Changing a small binder against a TolC family protein from Cyanophyceae, step by step

The target is a TolC family protein from Cyanophyceae, and the sequence used here may be only one domain of it.
Target sequence: MPLLLDRAAIAIADLQVKLAQMQRDRAQLNDTIREKIYLAIFDLDDAKREFQISQEVAKRSSQRMQLIEVEYRLGQGTTNSFLSETSSLDKEKATTYRAWTQLRSRLEKVKLLVLGIDGL
Starting binder sequence, 70 residues: MSDDEREEEFRAEYARRLAEFQERHPNPSWRDQVRFILDFLDDNPDFPQANFEILDELLDALIRLAKRLQ

In silico complex, binder last:
Amino acid sequence: MPLLLDRAAIAIADLQVKLAQMQRDRAQLNDTIREKIYLAIFDLDDAKREFQISQEVAKRSSQRMQLIEVEYRLGQGTTNSFLSETSSLDKEKATTYRAWTQLRSRLEKVKLLVLGIDGL
Amino acid sequence: MSDDEREEEFRAEYARRLAEFQERHPNPSWRDQVRFILDFLDDNPDFPQANFEILDELLDALIRLAKRLQ
């Protein structure tokens, strides 16, 4: 039955090609997932550092504001210095909030990535 | 002082939930570890300085995942 063996050989070769395609597709998917994870690591670390820095700046400005407030109440400071420090602290608090929002966004992206990875 | 007390309560709560997690999952998968940390941060949205150590643990878990995909 040579013609039947030829048809079986063709069918086996076709299945082997499809298997190889599936193996390449899996490898490409893994590479894509790995790249997304490295990007998520970089973005999360960057957002963490930005938030940490902004908190430290706001904390130091709040401590300085406490000292300026005392000096102002004792008649040793100026209204302009007091108002300028108040404005600076408000801006630094707004920066901290924006950095928190970015950190929160990166955490949500990591959550979606973790829930979306099949077979890991 | 209130901030210091809040940080101590946050760390104590993390340690408590971590101990429960470790008993439930003595050999946790990377997905279990990441989910635990993310769930904790969602449940405790107040973000004191202590959170940065927890975020470092999350980053470490993600690095281990990336290495397994090589």
């Amino acid at each position: 039955m040579p013609l039947l063996l030829d048809r079986a050989a063709i069918a086996i070769a076709d299945l082997q090609v499809k298997l190889a395609q599936m193996q390449r597709d899996r490898a490409q998917l893994n590479d894509t997932i790995r790249e997304k994870i490295y990007l998520a690591i970089f973005d999360l670390d960057d957002a963490k550092r930005e938030f940490q820095i902004s908190q430290e700046v706001a904390k130091r400005s709040s401590q300085r504001m406490q000292l300026i407030e005392v000096e102002y109440r004792l008649g040793q400071g100026t209204t302009n210095s007091f108002l300028s420090e108040t404005s600076s602290l408000d801006k630094e608090k707004a920066t901290t909030y924006r950095a928190w929002t970015q950190l929160r966004s990166r955490l949500e992206k990591v959550k979606l990535l973790v829930l979306g990875i099949d077979g890991l | 002082m209130s901030d210091d007390e809040r940080e101590e309560e946050f760390r104590a709560e993390y340690a408590r939930r971590l101990a429960e997690f470790q008993e439930r999952h003595p050999n946790p998968s990377w997905r279990d570890q990441v989910r635990f940390i993310l769930d904790f941060l969602d449940d405790n949205p107040d973000f004191p300085q202590a959170n940065f150590e927890i975020l470092d643990e999350l980053l470490d878990a993600l690095i281990r995942l990336a290495k397994r995909l090589q």
The structures described below, and the direction of every change in binding, are computer predictions that no measurement has confirmed.

The first step is K67R, on the binder's third helix, and it scores level with the parent sequence, which here is the starting design. Lys67 has no steady contact with the target. Arg67 comes only marginally near the target's Tyr38. Both side chains are long and positively charged, so the change probably offers the target little that is new. Lys67 stays in the parent sequence.

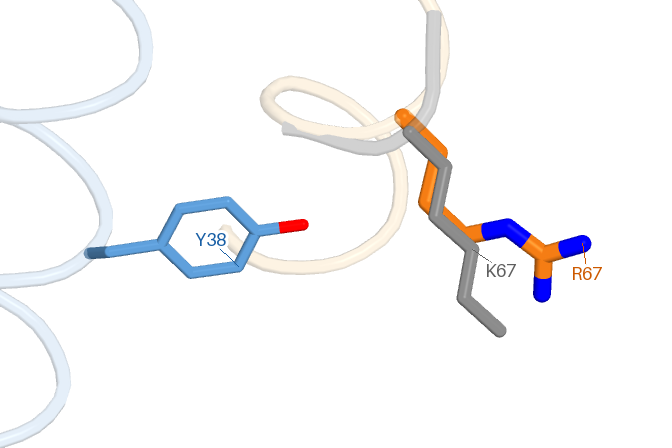
Close-up of K67R, with the old side chain gray, the new one orange and the target's Tyr38 blue. Dashes in these pictures mark polar contacts in a single prediction; some don't hold up in repeat predictions, and the text doesn't count them.

Next comes N51L, at another third-helix position with no steady target contact. This one scores above the parent sequence. Leu51 of the binder now rests against Phe51 of the target, and the likely reason is that a nonpolar side chain suits that aromatic neighbor better than polar Asn does. Nearby, the binder's Leu55 also reaches the target's Leu107, and the binder's Asp42 no longer sits close to the like-charged Glu108. In exchange, the binder's Phe47 loses its contact with the target's Leu103. Leu51 is carried forward.

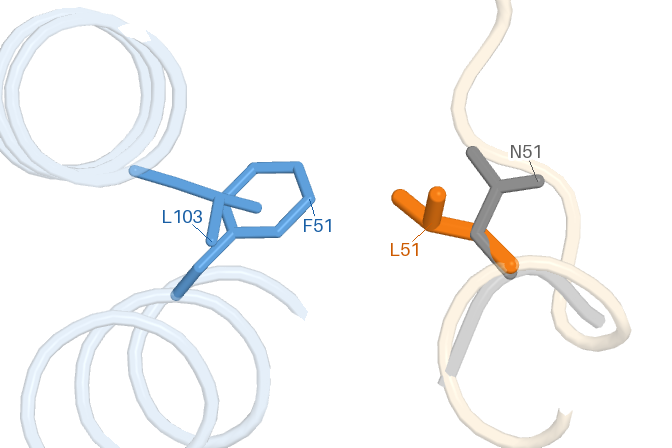
Close-up of N51L, with the target's Phe51 and Leu103 drawn.

The third step is L55T, again on the third helix, and it scores far below the parent sequence. Leu55 lies against the target's Lys48, Leu103 and Leu107. With Thr55, the predicted complex is too uncertain for the new side chain's contacts to be read. Threonine is smaller and more polar than leucine, which may leave the two target leucines poorly covered. Leu55 is kept.

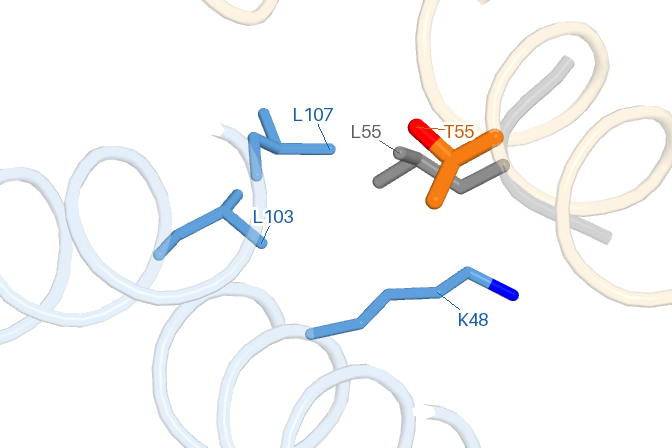
Close-up of L55T, with the target's Lys48, Leu103 and Leu107 drawn.

With L38F the work moves to the binder's second helix, and the result is level with the parent sequence. Leu38 touches the target's Val110 and Lys111, and Phe38 holds both while adding Leu107. Elsewhere the balance is mixed. The binder's Phe47 gains Arg104 and its Leu65 gains Val114, but Trp30 loses Ile117, the backbone hydrogen bond from Leu41 to Arg104 goes, and so does the salt bridge from Asp42 to Arg104. These gains and losses may roughly cancel. The parent sequence keeps Leu38.

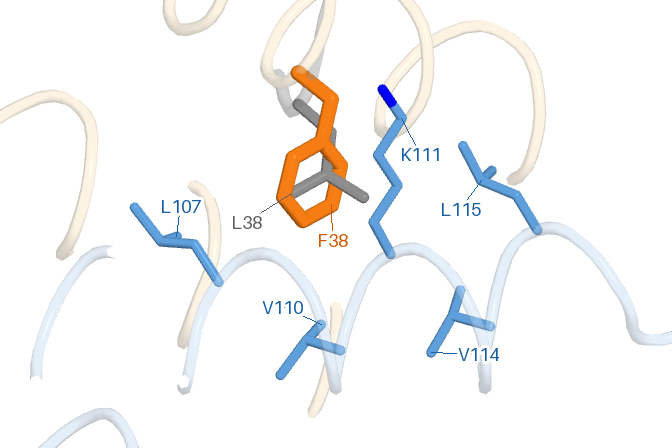
Close-up of L38F, with the target's Leu107, Val110, Lys111, Val114 and Leu115 drawn.

The next step makes two changes together, V34R/Q49L, the first on the second helix and the second on the third. The pair scores far below the parent sequence. Val34 sits against the target's Val114, while Gln49 has only a faint contact with the target's Gln55. Neither new side chain can be placed with confidence. A long, charged arginine is a plausible misfit beside a valine, but the two changes are not separated, so the blame cannot be assigned. Neither is kept.

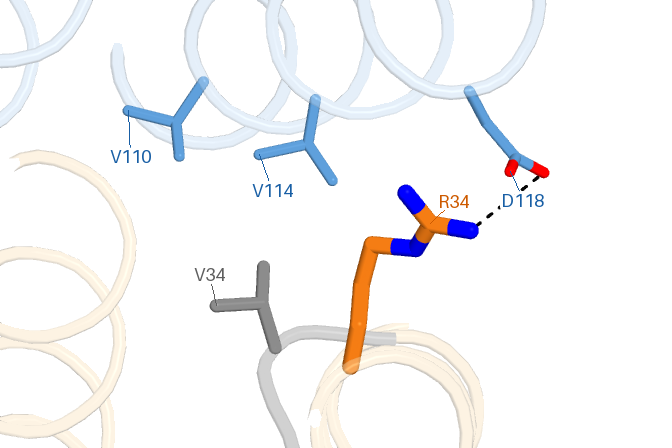
Close-up of V34R, with the target's Val110, Val114 and Asp118 drawn.

F47V falls in the loop between the binder's second and third helices, and it scores below the parent sequence. Phe47 lies against the target's Phe51 and Trp100, and Val47 still touches both. The list of partners therefore does not account for the drop. A fair inference is that valine, being smaller and not aromatic, covers less of those two aromatic side chains. Phe47 remains in place.

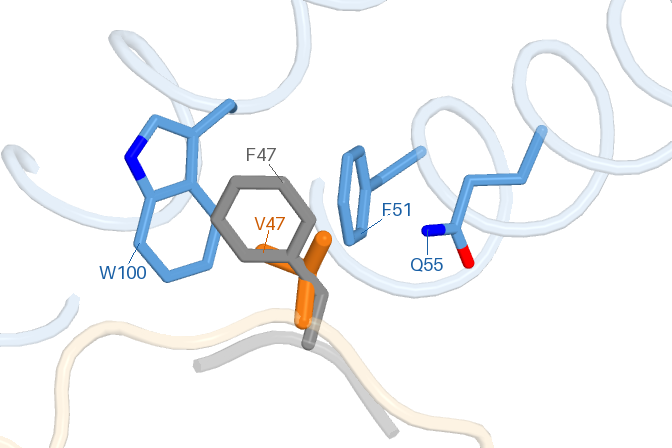
Close-up of F47V, with the target's Phe51, Gln55 and Trp100 drawn.

A61L, on the third helix, scores above the parent sequence. Ala61 has no steady contact with the target, and neither does Leu61. Away from the change, the binder's Arg35 comes to rest against the target's Leu115, while its Trp30 gives up Ile117. One contact gained and one lost do not explain the result, and the cause is left open. Leu61 joins Leu51 in the parent sequence.

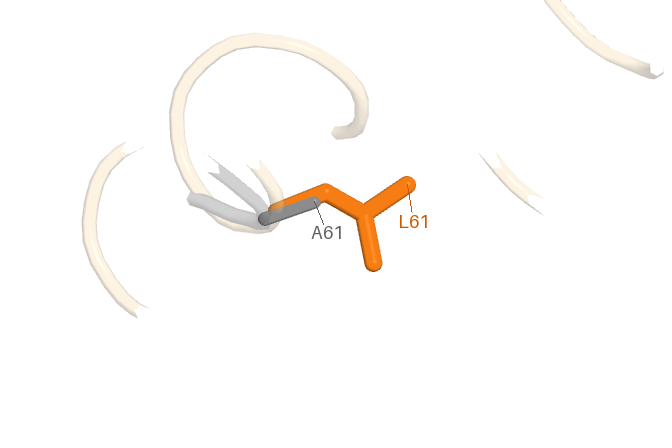
Close-up of A61L, where no target residue lies near enough to be drawn.

Two changes again arrive together in V34H/F47Y, one on the second helix and one in the loop, and the pair scores above the parent sequence. His34 keeps Val34's contact with the target's Val114. Tyr47 stays against the target's Phe51 and Trp100, adds Gln55, and retains the hydrogen bond from its own backbone to Gln55. Further off, the binder's Asp39 forms a salt bridge with the target's Lys111, while Leu38 loses Leu107 and Gln70 loses its hydrogen bond to Tyr38. Tyrosine is aromatic like phenylalanine but also carries a polar hydroxyl, which may suit a site with both aromatic residues and a glutamine. How much each change contributes is unknown. Both are carried forward.

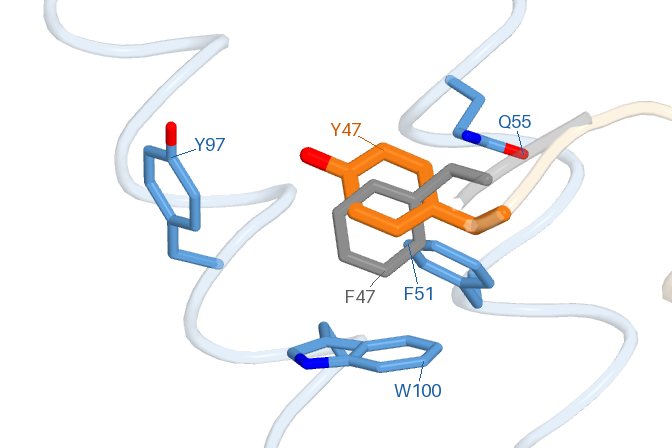
Close-up of F47Y, with the target's Phe51, Gln55, Tyr97 and Trp100 drawn.

R11N/F52L pairs a position on the binder's first helix with one on the third, and it scores far below the parent sequence. Residue 11 has no steady target contact before or after. Phe52 lies against the target's Lys48, Phe51 and Gln52, whereas Leu52 holds only Gln52. The binder's Leu51 shifts from the target's Phe51 to its Trp100, Trp30 loses Leu120, and the backbone hydrogen bond from Tyr47 to Gln55 disappears. A new salt bridge from Arg31 to the target's Asp118 does not make up for this. The loss of an aromatic side chain at position 52 is the likelier cause, though the pair was not split. Arg11 and Phe52 both stay.

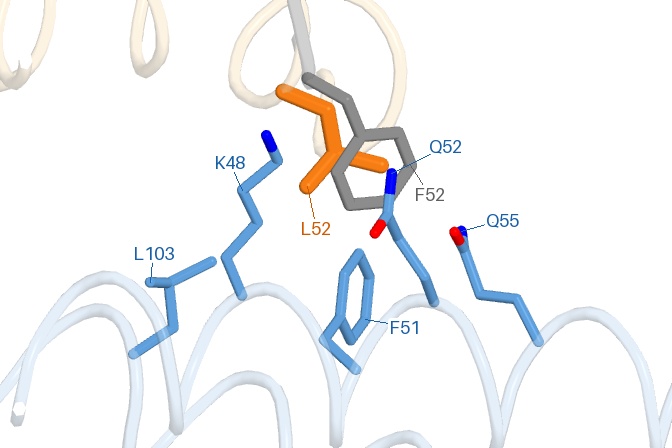
Close-up of F52L, with the target's Lys48, Phe51, Gln52, Gln55 and Leu103 drawn.

On the second helix, L41Y scores far below the parent sequence. The direct contacts look unchanged, since Leu41 and Tyr41 both touch the target's Leu107 and both make a backbone hydrogen bond to Arg104. The differences lie around them: the binder's Trp30 loses Leu120, Arg35 loses Leu115 and Leu65 loses Val114, while Arg31 gains a salt bridge with Asp118. Tyrosine is bulkier than leucine and may push neighboring contacts out of place. Leu41 is retained.

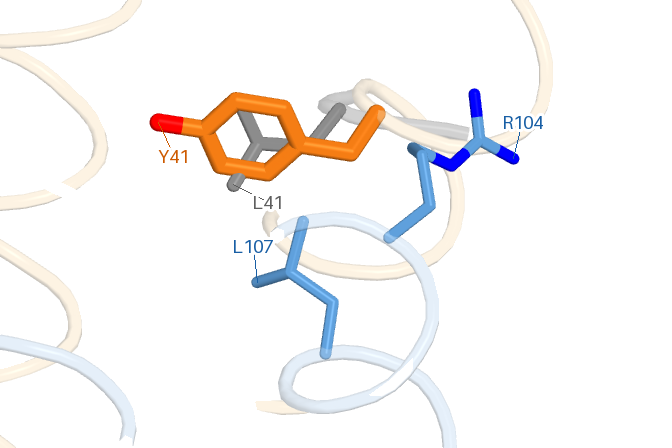
Close-up of L41Y, with the target's Arg104 and Leu107 drawn.

L55N returns to the third-helix position that faces the target's Lys48, Leu103 and Leu107, and it scores far below the parent sequence. As with threonine at this position, the model gives no trustworthy placement for the new side chain. Asparagine is also more polar than leucine, and a polar group is probably a poor match for the two target leucines. The binder keeps Leu55.

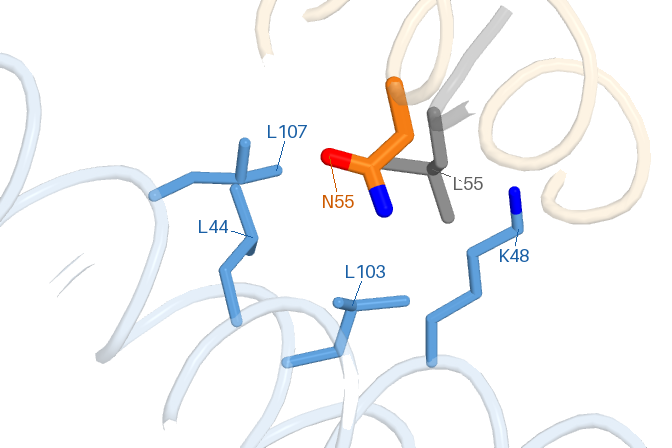
Close-up of L55N, with the target's Leu44, Lys48, Leu103 and Leu107 drawn.

Y47F/L69E combines the loop position with one near the end of the third helix. Together the changes score far below the parent sequence. Phe47 keeps the target's Phe51 and Trp100 and the backbone hydrogen bond to Gln55, but its side chain no longer touches Gln55. Leu69 rests against the target's Ile33, Arg34 and Leu120, while Glu69 has only weak contact with Asn30 and Arg34. Trp30 also loses Leu120, and Asp39 loses its salt bridge with Lys111. A charged side chain near Ile33 and Leu120 seems a likely part of the problem, but the step does not isolate it. Tyr47 and Leu69 are kept.

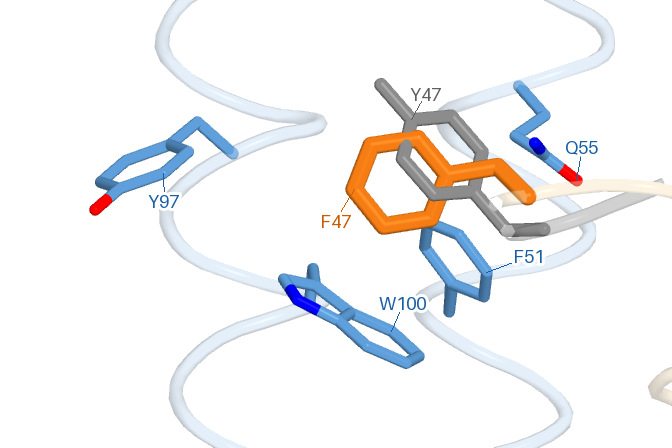
Close-up of Y47F, with the target's Phe51, Gln55, Tyr97 and Trp100 drawn.

At R35N, on the second helix, the design scores below the parent sequence. Arg35 lies along the target's Leu115, and Asn35 manages only a slight contact with Val114. The binder's Asp39 loses its salt bridge with Lys111 and Leu65 loses Val114, although Arg31 gains a hydrogen bond to the backbone of Val114. Asparagine is much shorter than arginine, which probably explains why it does not reach Leu115. Arg35 stays.

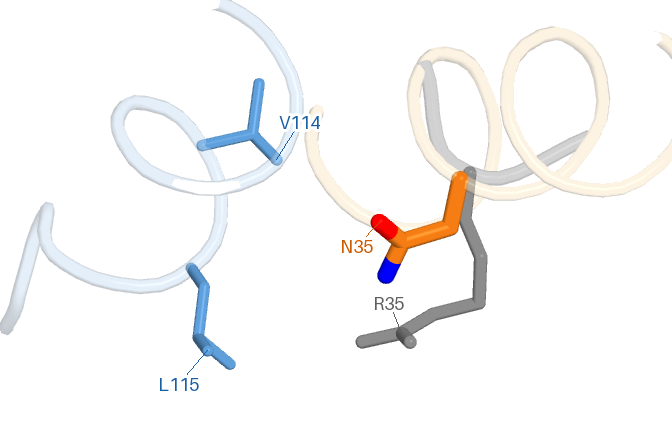
Close-up of R35N, with the target's Val114 and Leu115 drawn.

R31H, also on the second helix, scores far below the parent sequence. The side chain of Arg31 hydrogen-bonds to the target's backbone at Leu115 and Ile117. His31 makes neither bond and sits against Asp118 instead. The binder's Trp30 loses both Val114 and Leu120, and Arg35 loses Leu115. Histidine is shorter and has fewer groups for hydrogen bonding, so it may be unable to stand in for arginine here. The parent sequence holds on to Arg31.

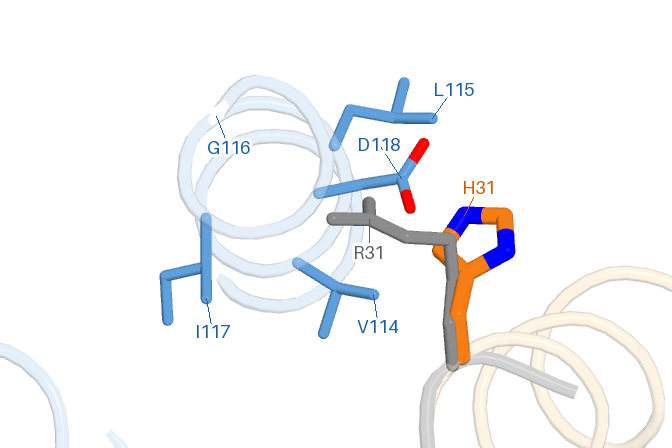
Close-up of R31H, with the target's Val114, Leu115, Gly116, Ile117 and Asp118 drawn.

F52Y, on the third helix, scores level with the parent sequence. Tyr52 keeps all three of Phe52's partners on the target, Lys48, Phe51 and Gln52, and adds a hydrogen bond to Gln55. At the same time, the binder's Tyr47 loses its backbone hydrogen bond to that same Gln55. One bond replacing another may be why nothing is gained overall. Phe52 remains.

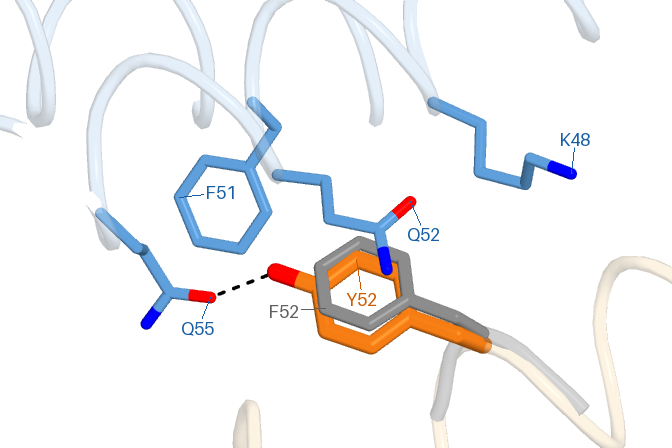
Close-up of F52Y, with the target's Lys48, Phe51, Gln52 and Gln55 drawn.

L38V goes back to the second helix and scores below the parent sequence. Leu38 now touches the target's Val110, Lys111 and Leu115, and Val38 keeps only Lys111. Around it, the binder's Arg35 loses Leu115, Asp39 loses its salt bridge with Lys111, and Leu65 loses Val114. Valine is nonpolar too, but smaller, so reduced reach is the probable reason. Leu38 is kept.

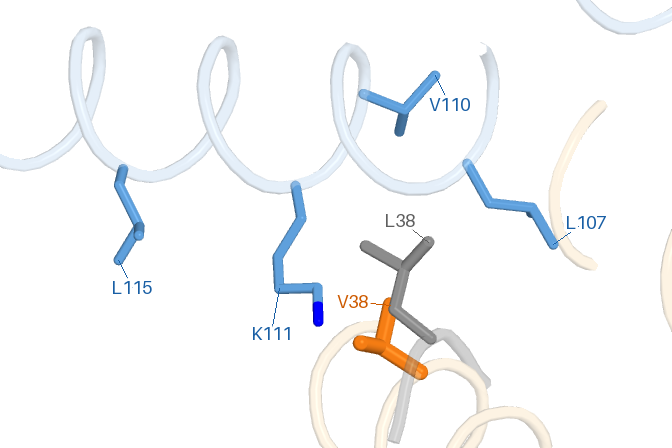
Close-up of L38V, with the target's Leu107, Val110, Lys111 and Leu115 drawn.

D56W, on the third helix, scores far below the parent sequence. Asp56 forms a salt bridge with the target's Lys48. Trp56 cannot be placed reliably in the model. Tryptophan is large and has no negative charge to offer the lysine, which is reason enough to expect a poor exchange. Asp56 stays.

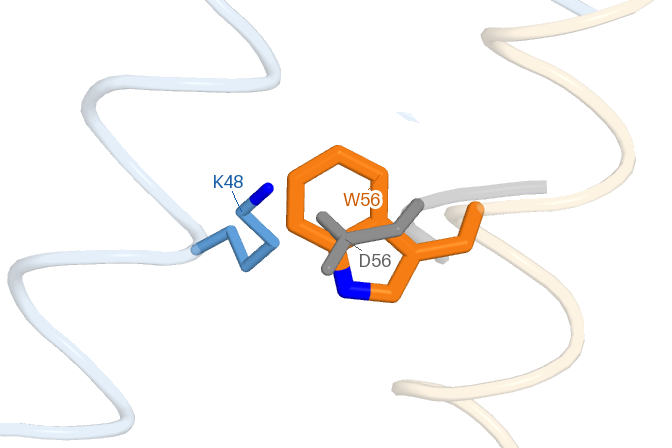
Close-up of D56W, with the target's Lys48 drawn.

L62I, on the third helix, scores far below the parent sequence. Leu62 touches the target's Ile37, Ile41 and Val110, and Ile62 loses Ile37 but keeps the other two. The binder's Leu38 also loses Val110, and Asp39 loses its salt bridge with Lys111. Arg31 gains Leu115 and Gln70 gains a hydrogen bond to Tyr38. The two side chains are equal in size and both nonpolar, so the difference presumably lies in their shape, though the contacts only partly explain so large a drop. Leu62 is kept.

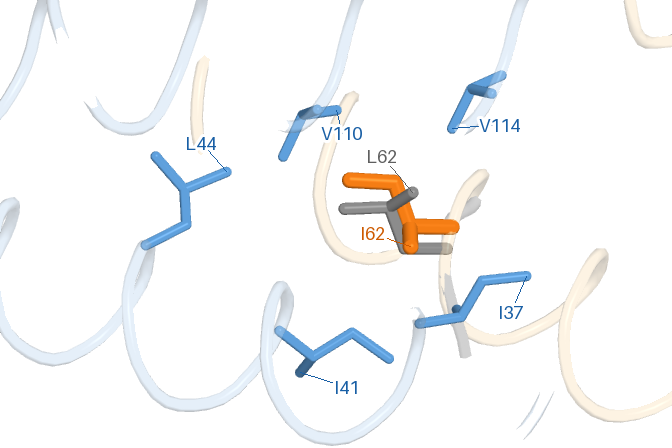
Close-up of L62I, with the target's Ile37, Ile41, Leu44, Val110 and Val114 drawn.

The best design overall is therefore the one carrying N51L, A61L, V34H and F47Y, and it scores far above the starting design.
Final binder sequence: MSDDEREEEFRAEYARRLAEFQERHPNPSWRDQHRFILDFLDDNPDYPQALFEILDELLDLLIRLAKRLQ

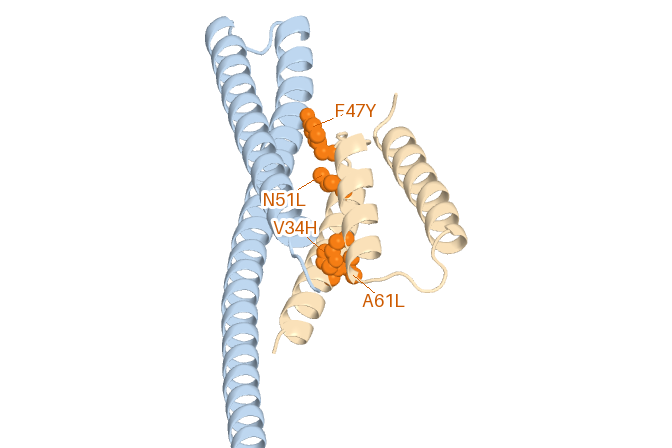
The whole final complex, with the target pale blue, the binder pale orange and the side chains that differ from the start shown as orange spheres.

What the predictions favor for this target is a nonpolar core with charged and polar contacts around it. On the binder's third helix, leucine is favored at 55, facing Leu103 and Leu107, and at 62, facing Ile37, Ile41 and Val110. Threonine and asparagine both fail to replace it at 55, and even isoleucine scores far lower at 62. Leu51 suits the target's Phe51. Leu58, Leu59 and Ile63 also line this core, but they were never varied. On the second helix, leucine is favored at 41 over tyrosine, and position 38 accepts leucine or phenylalanine but not the smaller valine.

Near the target's Phe51 and Trp100, an aromatic side chain is favored at binder position 47, where valine scores lower. Tyrosine is the present choice, though its advantage over phenylalanine was never tested alone. Position 52 takes phenylalanine or tyrosine equally well, and leucine looks poor there, with the caution that it was tried alongside another change.

The charged positions need specific partners. Arg31 is favored for its bonds to the target's backbone, Arg35 for its reach to Leu115, and Asp56 for its pairing with Lys48. Asparagine at 35, histidine at 31 and tryptophan at 56 are best avoided.

Some points stay open. Histidine at 34 and leucine at 69 are sensible to keep, but the alternatives there were only tried in pairs. Leu61 helps for reasons the contacts do not show, and position 67 seems indifferent to a swap between lysine and arginine.